# An antibody Fv against antibiotic biosynthesis monooxygenase

The target is an antibiotic biosynthesis monooxygenase from Pseudomonadota.

Target sequence (residues written without a prefix): MIAVIATITLREHSRDAFLQRMKQLVPLVLEEEGCIEYGPYIDIDAPAGKFDQDANSVIMIERWESEAHLQAHSVAAHMQAYRQDVACWVVSVSLRVLEQA

Starting Fv (heavy chain H: and light chain L:, each numbered sequentially): VH: QVQLVQSGAEVKKPGSSVKVSCKASGGTISRYPVSWVRQAPGQGLEWMGWILPVYGFENYAQKFQGRVIITADESSNTAYMELNSLKSEDTAVYYCAKRVYNDYSSSSSSSSRRTYIWGQGTMVTVSS VL: DIVLTQTPLSLPVSLGDQASISCRSSQSAELSNGVNYLHWYLQKPGQSPKLLIYKASNRASGVPDRFSGSGSGTDFTLKISRVEAEDLGVYFCSQLTESYQITFGAGTKLELK

Co-folded model of the target and the binder:
């Protein structure tokens, strides 16, 4: 089992549109072979300075049975369609693939 | 063993609403879609919509858009389907269904880690 | 909208017969990884549907090997090599779309002659 943290940096004022598109993507990813957990998170509403915050970011928290399943996910048709649809909102993606410590 | 237990049968008048519950035990409803499917007497299966409770995402079949509201309460581990403006054509058995995922199965291949479970069904009768 | 067409709608059999049920989709069920998101359910009288075959050809847990699924794209087949009394009921195919919409076929009733 592996964990994935993807930090998606978005253009200003794009996060709501991006999250609306995620409504269509997330359930399809959850149907993929080897997908244990997949979904978007944003920072909680907290007093200034208590936690790091970025109003222009979305963090994907994922769990997959194997790296091979994650590889198959990366080339799935719904992932290709998603990338095309969100390209105008996304500045960068930082991907970390993790094992249990 | 995840199980889905639905609320009991209901008799409703045209123009009213019904809200059917679907409580999970032996697992959480939060991480995978919960779908609602109905079946009119002697007819086939008709998908109505789903909810993904952990994120509050929902989607409805076009036929039911504007009449159906699907919700979830994670604290009670329960999904709900509310159908408004009832007509006699809405007389049916209403099912909830969800995917379950097992991390381990001692007696089977990786394919046995996936199954879909269905509630027992809730008969809703709409008559004047 | 996707339409799943099942044939036949009624299939009378004798116990021990081979049975074959067809499901044709108006839109391919195949995704880019070659996987077909077409499933088969059996609904026995008075019961909820139960998953029989998922992703065209994979038997669900506890499903006997006399059941097999095949096909790809728009044409799918469920076969029963030797029908037993417990196999009687209505068989539905189901398809999941790229927008996570679900469609069912009208059903095929497997019944004794």
């Amino acid at each position: 089992m592996i964990a994935v943290i993807a930090t998606i940096t978005l253009r200003e004022h794009s996060r709501d549109a991006f999250l609306q598109r995620m409504k269509q993507l997330v359930p399809l990813v959850l149907e993929e072979e080897g997908c244990i957990e997949y979904g978007p998170y944003i920072d909680i509403d907290a007093p200034a300075g208590k936690f790091d915050q970025d109003a222009n970011s979305v963090i994907m928290i994922e769990r997959w049975e194997s790296e091979a399943h994650l590889q198959a996910h990366s080339v799935a048709a719904h992932m290709q369609a998603y990338r095309q649809d969100v390209a105008c909102w996304v500045v960068s993606v930082s991907l970390r693939v993790l094992e249990q410590a | 063993q995840v199980q889905l237990v639905q609320s009991g049968a209901e008799v409703k008048k045209p123009g009213s609403s019904v809200k059917v519950s679907c409580k999970a035990s032996g697992g959480t409803i939060s991480r995978y879609p919960v779908s609602w499917v109905r079946q009119a007497p002697g007819q086939g299966l008709e998908w109505m919509g789903w909810i993904l409770p952990v994120y509050g995402f929902e989607n409805y079949a076009q036929k039911f858009q504007g009449r159906v509201i699907i919700t979830a309460d994670e604290s009670s581990n329960t999904a709900y389907m509310e159908l408004n403006s009832l007509k006699s054509e809405d007389t049916a058995v209403y099912y909830c269904a969800k995917r379950v995922y097992n991390d381990y199965s001692s007696s089977s291949s990786s394919s046995s880690r996936r199954t879909y479970i269905w509630g027992q069904g809730t008969m809703v009768t709409v008559s004047s | 909208d996707i339409v799943l067409t099942q044939t036949p709608l009624s299939l009378p059999v004798s116990l021990g017969d081979q049975a074959s049920i067809s499901c044709r989709s108006s839109q391919s069920a195949e995704l880019s990884n070659g996987v077909n998101y077409l499933h088969w359910y059996l609904q026995k009288p008075g019961q909820s549907p139960k998953l029989l075959i998922y992703k065209a050809s994979n038997r669900a847990s506890g499903v006997p090997d006399r059941f097999s699924g095949s096909g790809s794209g728009t044409d799918f087949t469920l076969k029963i090599s030797r029908v037993e009394a417990e196999d009687l009921g209505v068989y539905f195919c189901s398809q999941l779309t790229e927008s996570y919409q679900i469609t069912f076929g009208a059903g095929t009733k497997l019944e004794l002659k």

All structures here are predicted, and every effect on binding is computed from them rather than measured.

## CDR-H2 and CDR-L3

H:F57 rests against K23 and V26 on a target helix, so what does H:F57I do? The calculation disfavors it, and the starting design remains the running best. No reliable binding pose emerges, but one possibility is that a short, branched side chain covers too little of the helix.

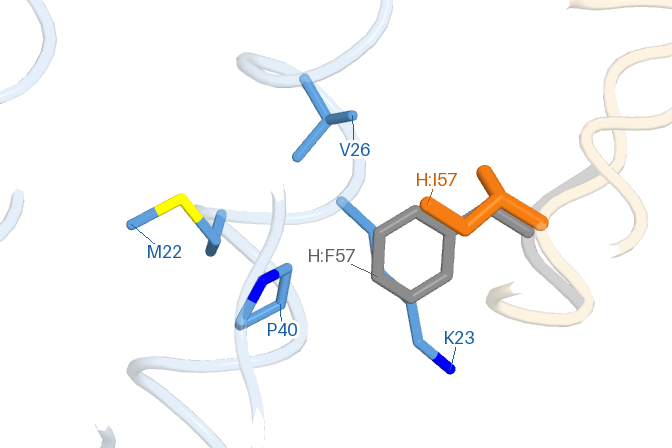
H:F57I near target M22, K23, V26 and P40, with the old side chain gray, the new one orange and the target's residues blue. Here and below, any dashes link polar atoms that lie close in one sampled model; the description keeps to bonds found in a majority of the models.

Can L:L96M replace the leucine that lies against E31? The mutation is predicted to be deleterious and is dropped. The complex cannot be modelled with confidence, so no contacts explain the result, though methionine's extra flexibility may be a cost.

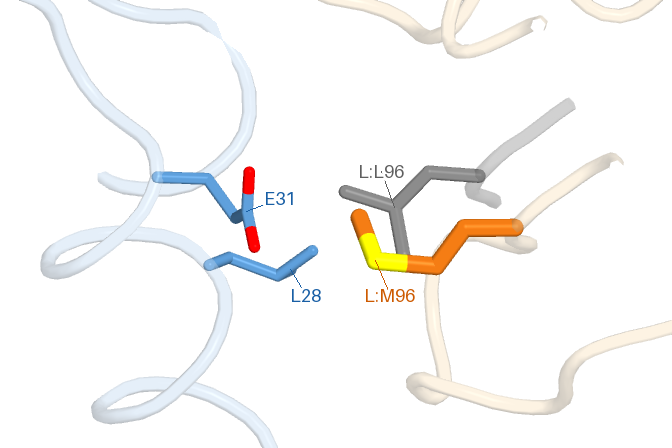
L:L96M near target L28 and E31.

What about H:Y55V, where tyrosine touches V26 and the stretch from Y38 to Y41 and hydrogen-bonds to the G39 backbone? This design is disfavored and set aside. Its pose is uncertain, but valine plausibly lacks both the reach and the polar tip needed to engage that backbone.

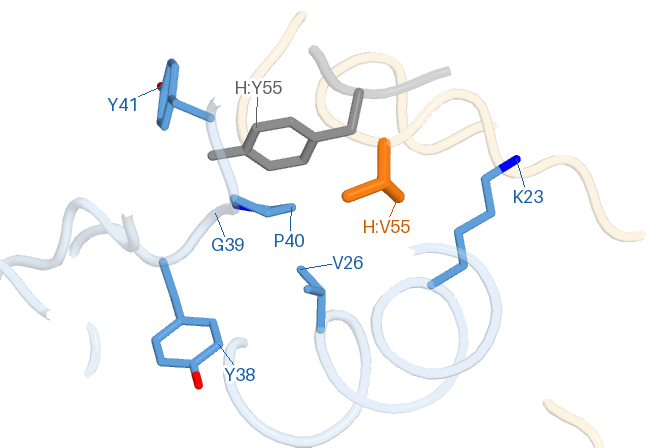
H:Y55V near target K23, V26 and Y38 through Y41.

How does H:F57W fare in place of the phenylalanine on K23 and V26? The modelled interface improves greatly, making this the running best. Tryptophan keeps both contacts and adds M22 and P40, suggesting that its broad ring bridges the helix and the neighboring strand. H:Y55 also gains a hydrogen bond to the P40 backbone and L:S32 meets A76, while H:R113 stops packing against E65.

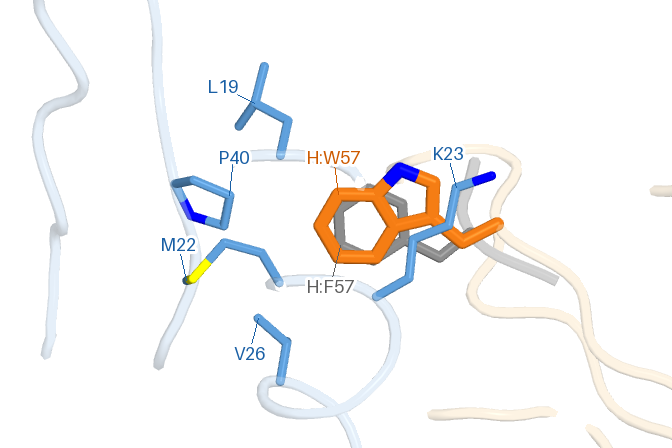
H:F57W near target L19, M22, K23, V26 and P40.

## The light-chain loops

In CDR-L1, L:L31 only grazes L28, A77 and H78, so what follows from L:L31F? The predicted effect is neutral, and leucine stays. The ring settles against L28, and L:S32 shifts from A76 to A77. Extra nonpolar contact at this edge seems to be worth little.

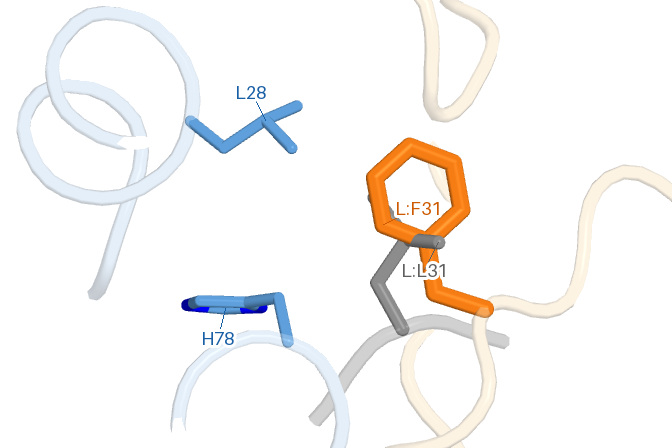
L:L31F near target L28 and H78.

What happens with L:Y100R, given that this CDR-L3 tyrosine lies against P27, L28 and E31 and hydrogen-bonds to E31? The modelled interface deteriorates, so tyrosine is retained. Arginine keeps P27 and L28 and reaches Q24, bonding to its backbone, but leaves E31 despite their opposite charges. L:N33 gains H78, while L:L96 loses E31 and L:S32 loses A76. The weakened hold on E31 is a likely cause.

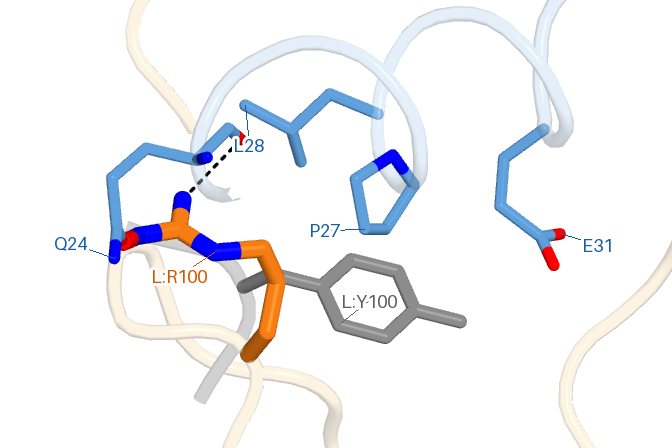
L:Y100R near target Q24, P27, L28 and E31.

## CDR-H1

H:R31 forms a salt bridge with E37; how does the interface respond to H:R31N? The calculation finds little difference, and the running best stands. Asparagine gives up the bridge and merely brushes L30. Perhaps the charge pair offers little advantage over each partner's interactions with water.

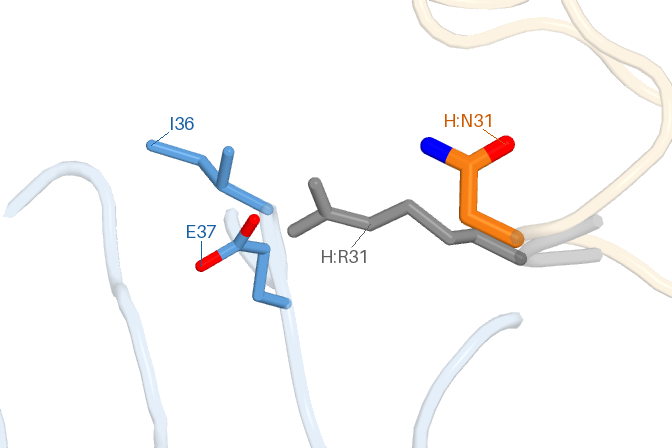
H:R31N near target I36 and E37.

Next door, what does H:Y32R do to a position that touches L30 and hydrogen-bonds to the I36 backbone? It is predicted to be beneficial and joins H:F57W in the running best. Arginine still lies against L30 and now bonds to the backbone of L30 and C35, probably because its guanidinium group can serve several carbonyls at once. The gain comes even though H:R31 loses its bridge to E37 and H:R114 its bond to the E32 backbone.

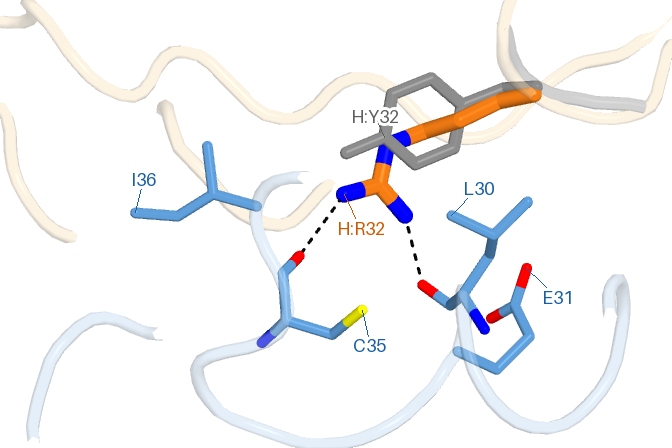
H:Y32R near target L30, E31, C35 and I36.

## Around target L30, E31 and A77

In CDR-H3, H:R99 touches E31, forms a salt bridge with it and bonds to the backbone of L30 and E31, so what comes of H:R99Y? The design is predicted to be neutral and is not adopted. Tyrosine keeps only the packing against E31. Covering that glutamate may matter more here than pairing with its charge.

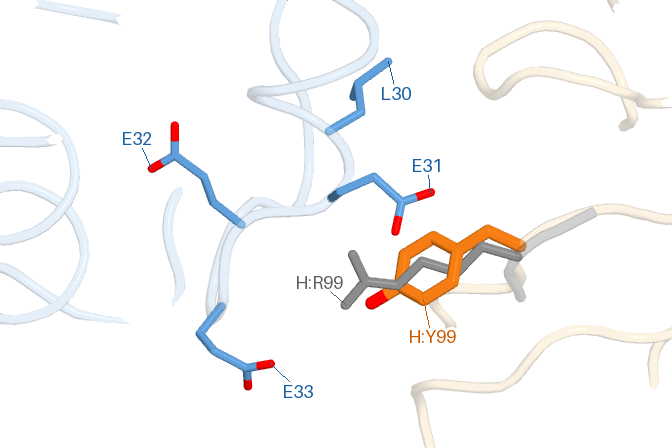
H:R99Y near target L30, E31, E32 and E33.

L:L31 now shares a backbone-to-backbone hydrogen bond with A77; what is the effect of L:L31K? The modelled interface is about as good as before, and leucine again stays. Lysine makes no lasting contact with the target. Taken with the phenylalanine result, this suggests that the position contributes little.

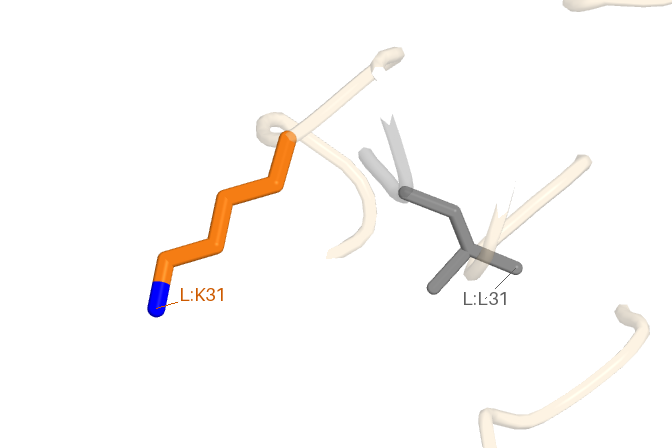
L:L31K, with the old binder laid onto the new pose and no target residue close enough to be drawn.

What about H:L52V, at a CDR-H2 leucine that leans against L30? The calculation strongly disfavors it, and it is discarded. Valine has no stable contact with the target, and a new bond from H:R114 to the E31 backbone does not compensate. The shorter side chain probably leaves a gap beside L30, and may also support the loop less well.

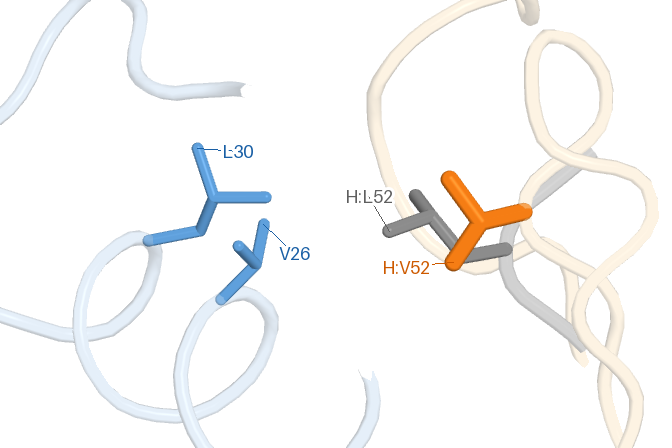
H:L52V near target V26 and L30.

H:R114 in CDR-H3 makes a salt bridge with E33, so how does H:R114L turn out? The calculation favors it, and it is carried into the running best. Leucine trades the bridge for packing against E31, while H:R99 loses its bond to the L30 backbone and H:Y116 its bond to E31. A compact nonpolar group may suit the glutamate's carbon stem better than a flexible arginine suits E33.

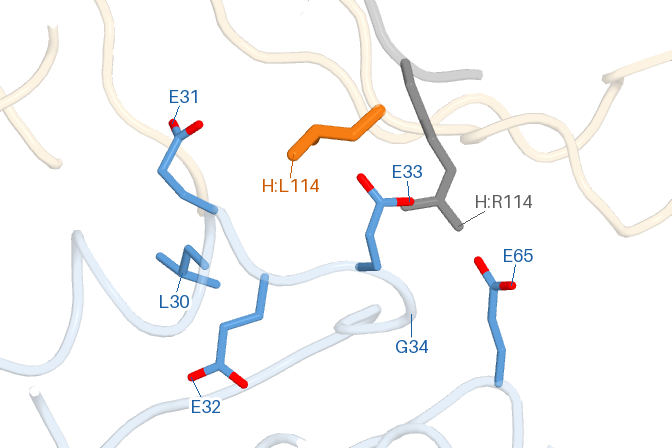
H:R114L near target L30 through G34 and E65.

## Heavy-chain tyrosines

H:Y55 sits against P40 and hydrogen-bonds to its backbone; what happens when H:Y55F removes the hydroxyl? The modelled interface deteriorates sharply, so tyrosine stays. Phenylalanine touches G39 and P40 but cannot make the bond, and H:R31 swaps a hydrogen bond to Y41 for a salt bridge with E37. Since valine was also disfavored here, the hydroxyl is probably an important anchor.

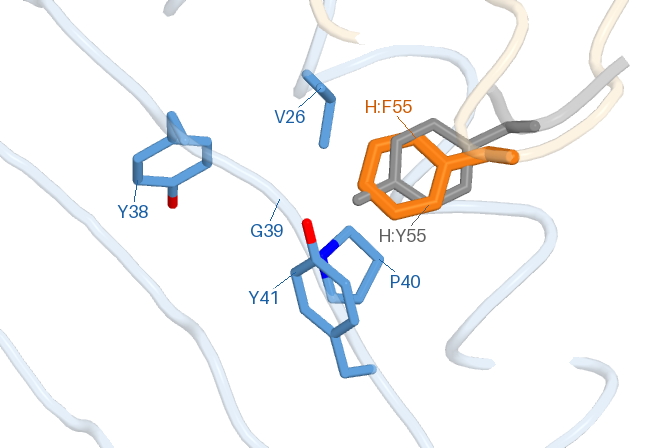
H:Y55F near target V26 and Y38 through Y41.

And what of H:Y116F, where the CDR-H3 tyrosine now only skims E31? Its predicted effect is neutral, leaving the running best as it is. Phenylalanine has no persistent target contact. This hydroxyl had already lost its bond to E31, so there was presumably little to give up.

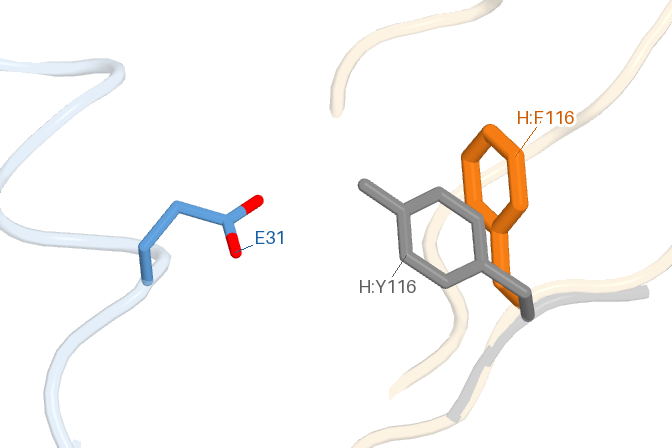
H:Y116F near target E31.

## The whole interface

The best design overall is H:Y32R + H:F57W + H:R114L. The calculation strongly favors it over the starting design, and its interface is predicted with confidence.

Its sequence is: VH: QVQLVQSGAEVKKPGSSVKVSCKASGGTISRRPVSWVRQAPGQGLEWMGWILPVYGWENYAQKFQGRVIITADESSNTAYMELNSLKSEDTAVYYCAKRVYNDYSSSSSSSSRLTYIWGQGTMVTVSS VL: DIVLTQTPLSLPVSLGDQASISCRSSQSAELSNGVNYLHWYLQKPGQSPKLLIYKASNRASGVPDRFSGSGSGTDFTLKISRVEAEDLGVYFCSQLTESYQITFGAGTKLELK

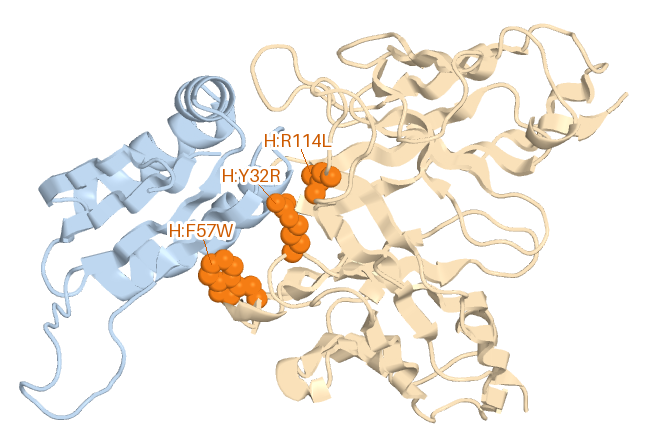
The final complex, with the target pale blue, the binder pale orange and the side chains that differ from the start as orange spheres.

What does this target want from a binder? Over M22, K23, V26 and P40, the predictions favor a large aromatic, tryptophan at H:57, beside a tyrosine at H:55 whose hydroxyl reaches the target backbone. Near L30 they favor leucine at H:52, although it is not a steady contact in the final model, and arginine at H:32 to donate hydrogen bonds to the backbone of L30, C35 and I36.

Around E31 they favor close packing, with leucines at H:114 and L:96 and a hydrogen-bonding tyrosine at L:100. H:W50 on P27, H:Y101 on I36 and E65, and the L:K55 salt bridge to E33 also persist, though none was varied. H:31, H:99, H:116 and L:31 tolerate the substitutions tried.

The predictions argue against shrinking side chains at H:52, H:55 or H:57, removing the H:55 hydroxyl, or putting methionine at L:96 or arginine at L:100. They also caution against choosing residues by charge alone: on this acidic surface, the salt bridges from H:31, H:99 and H:114 can each be given up without a predicted penalty.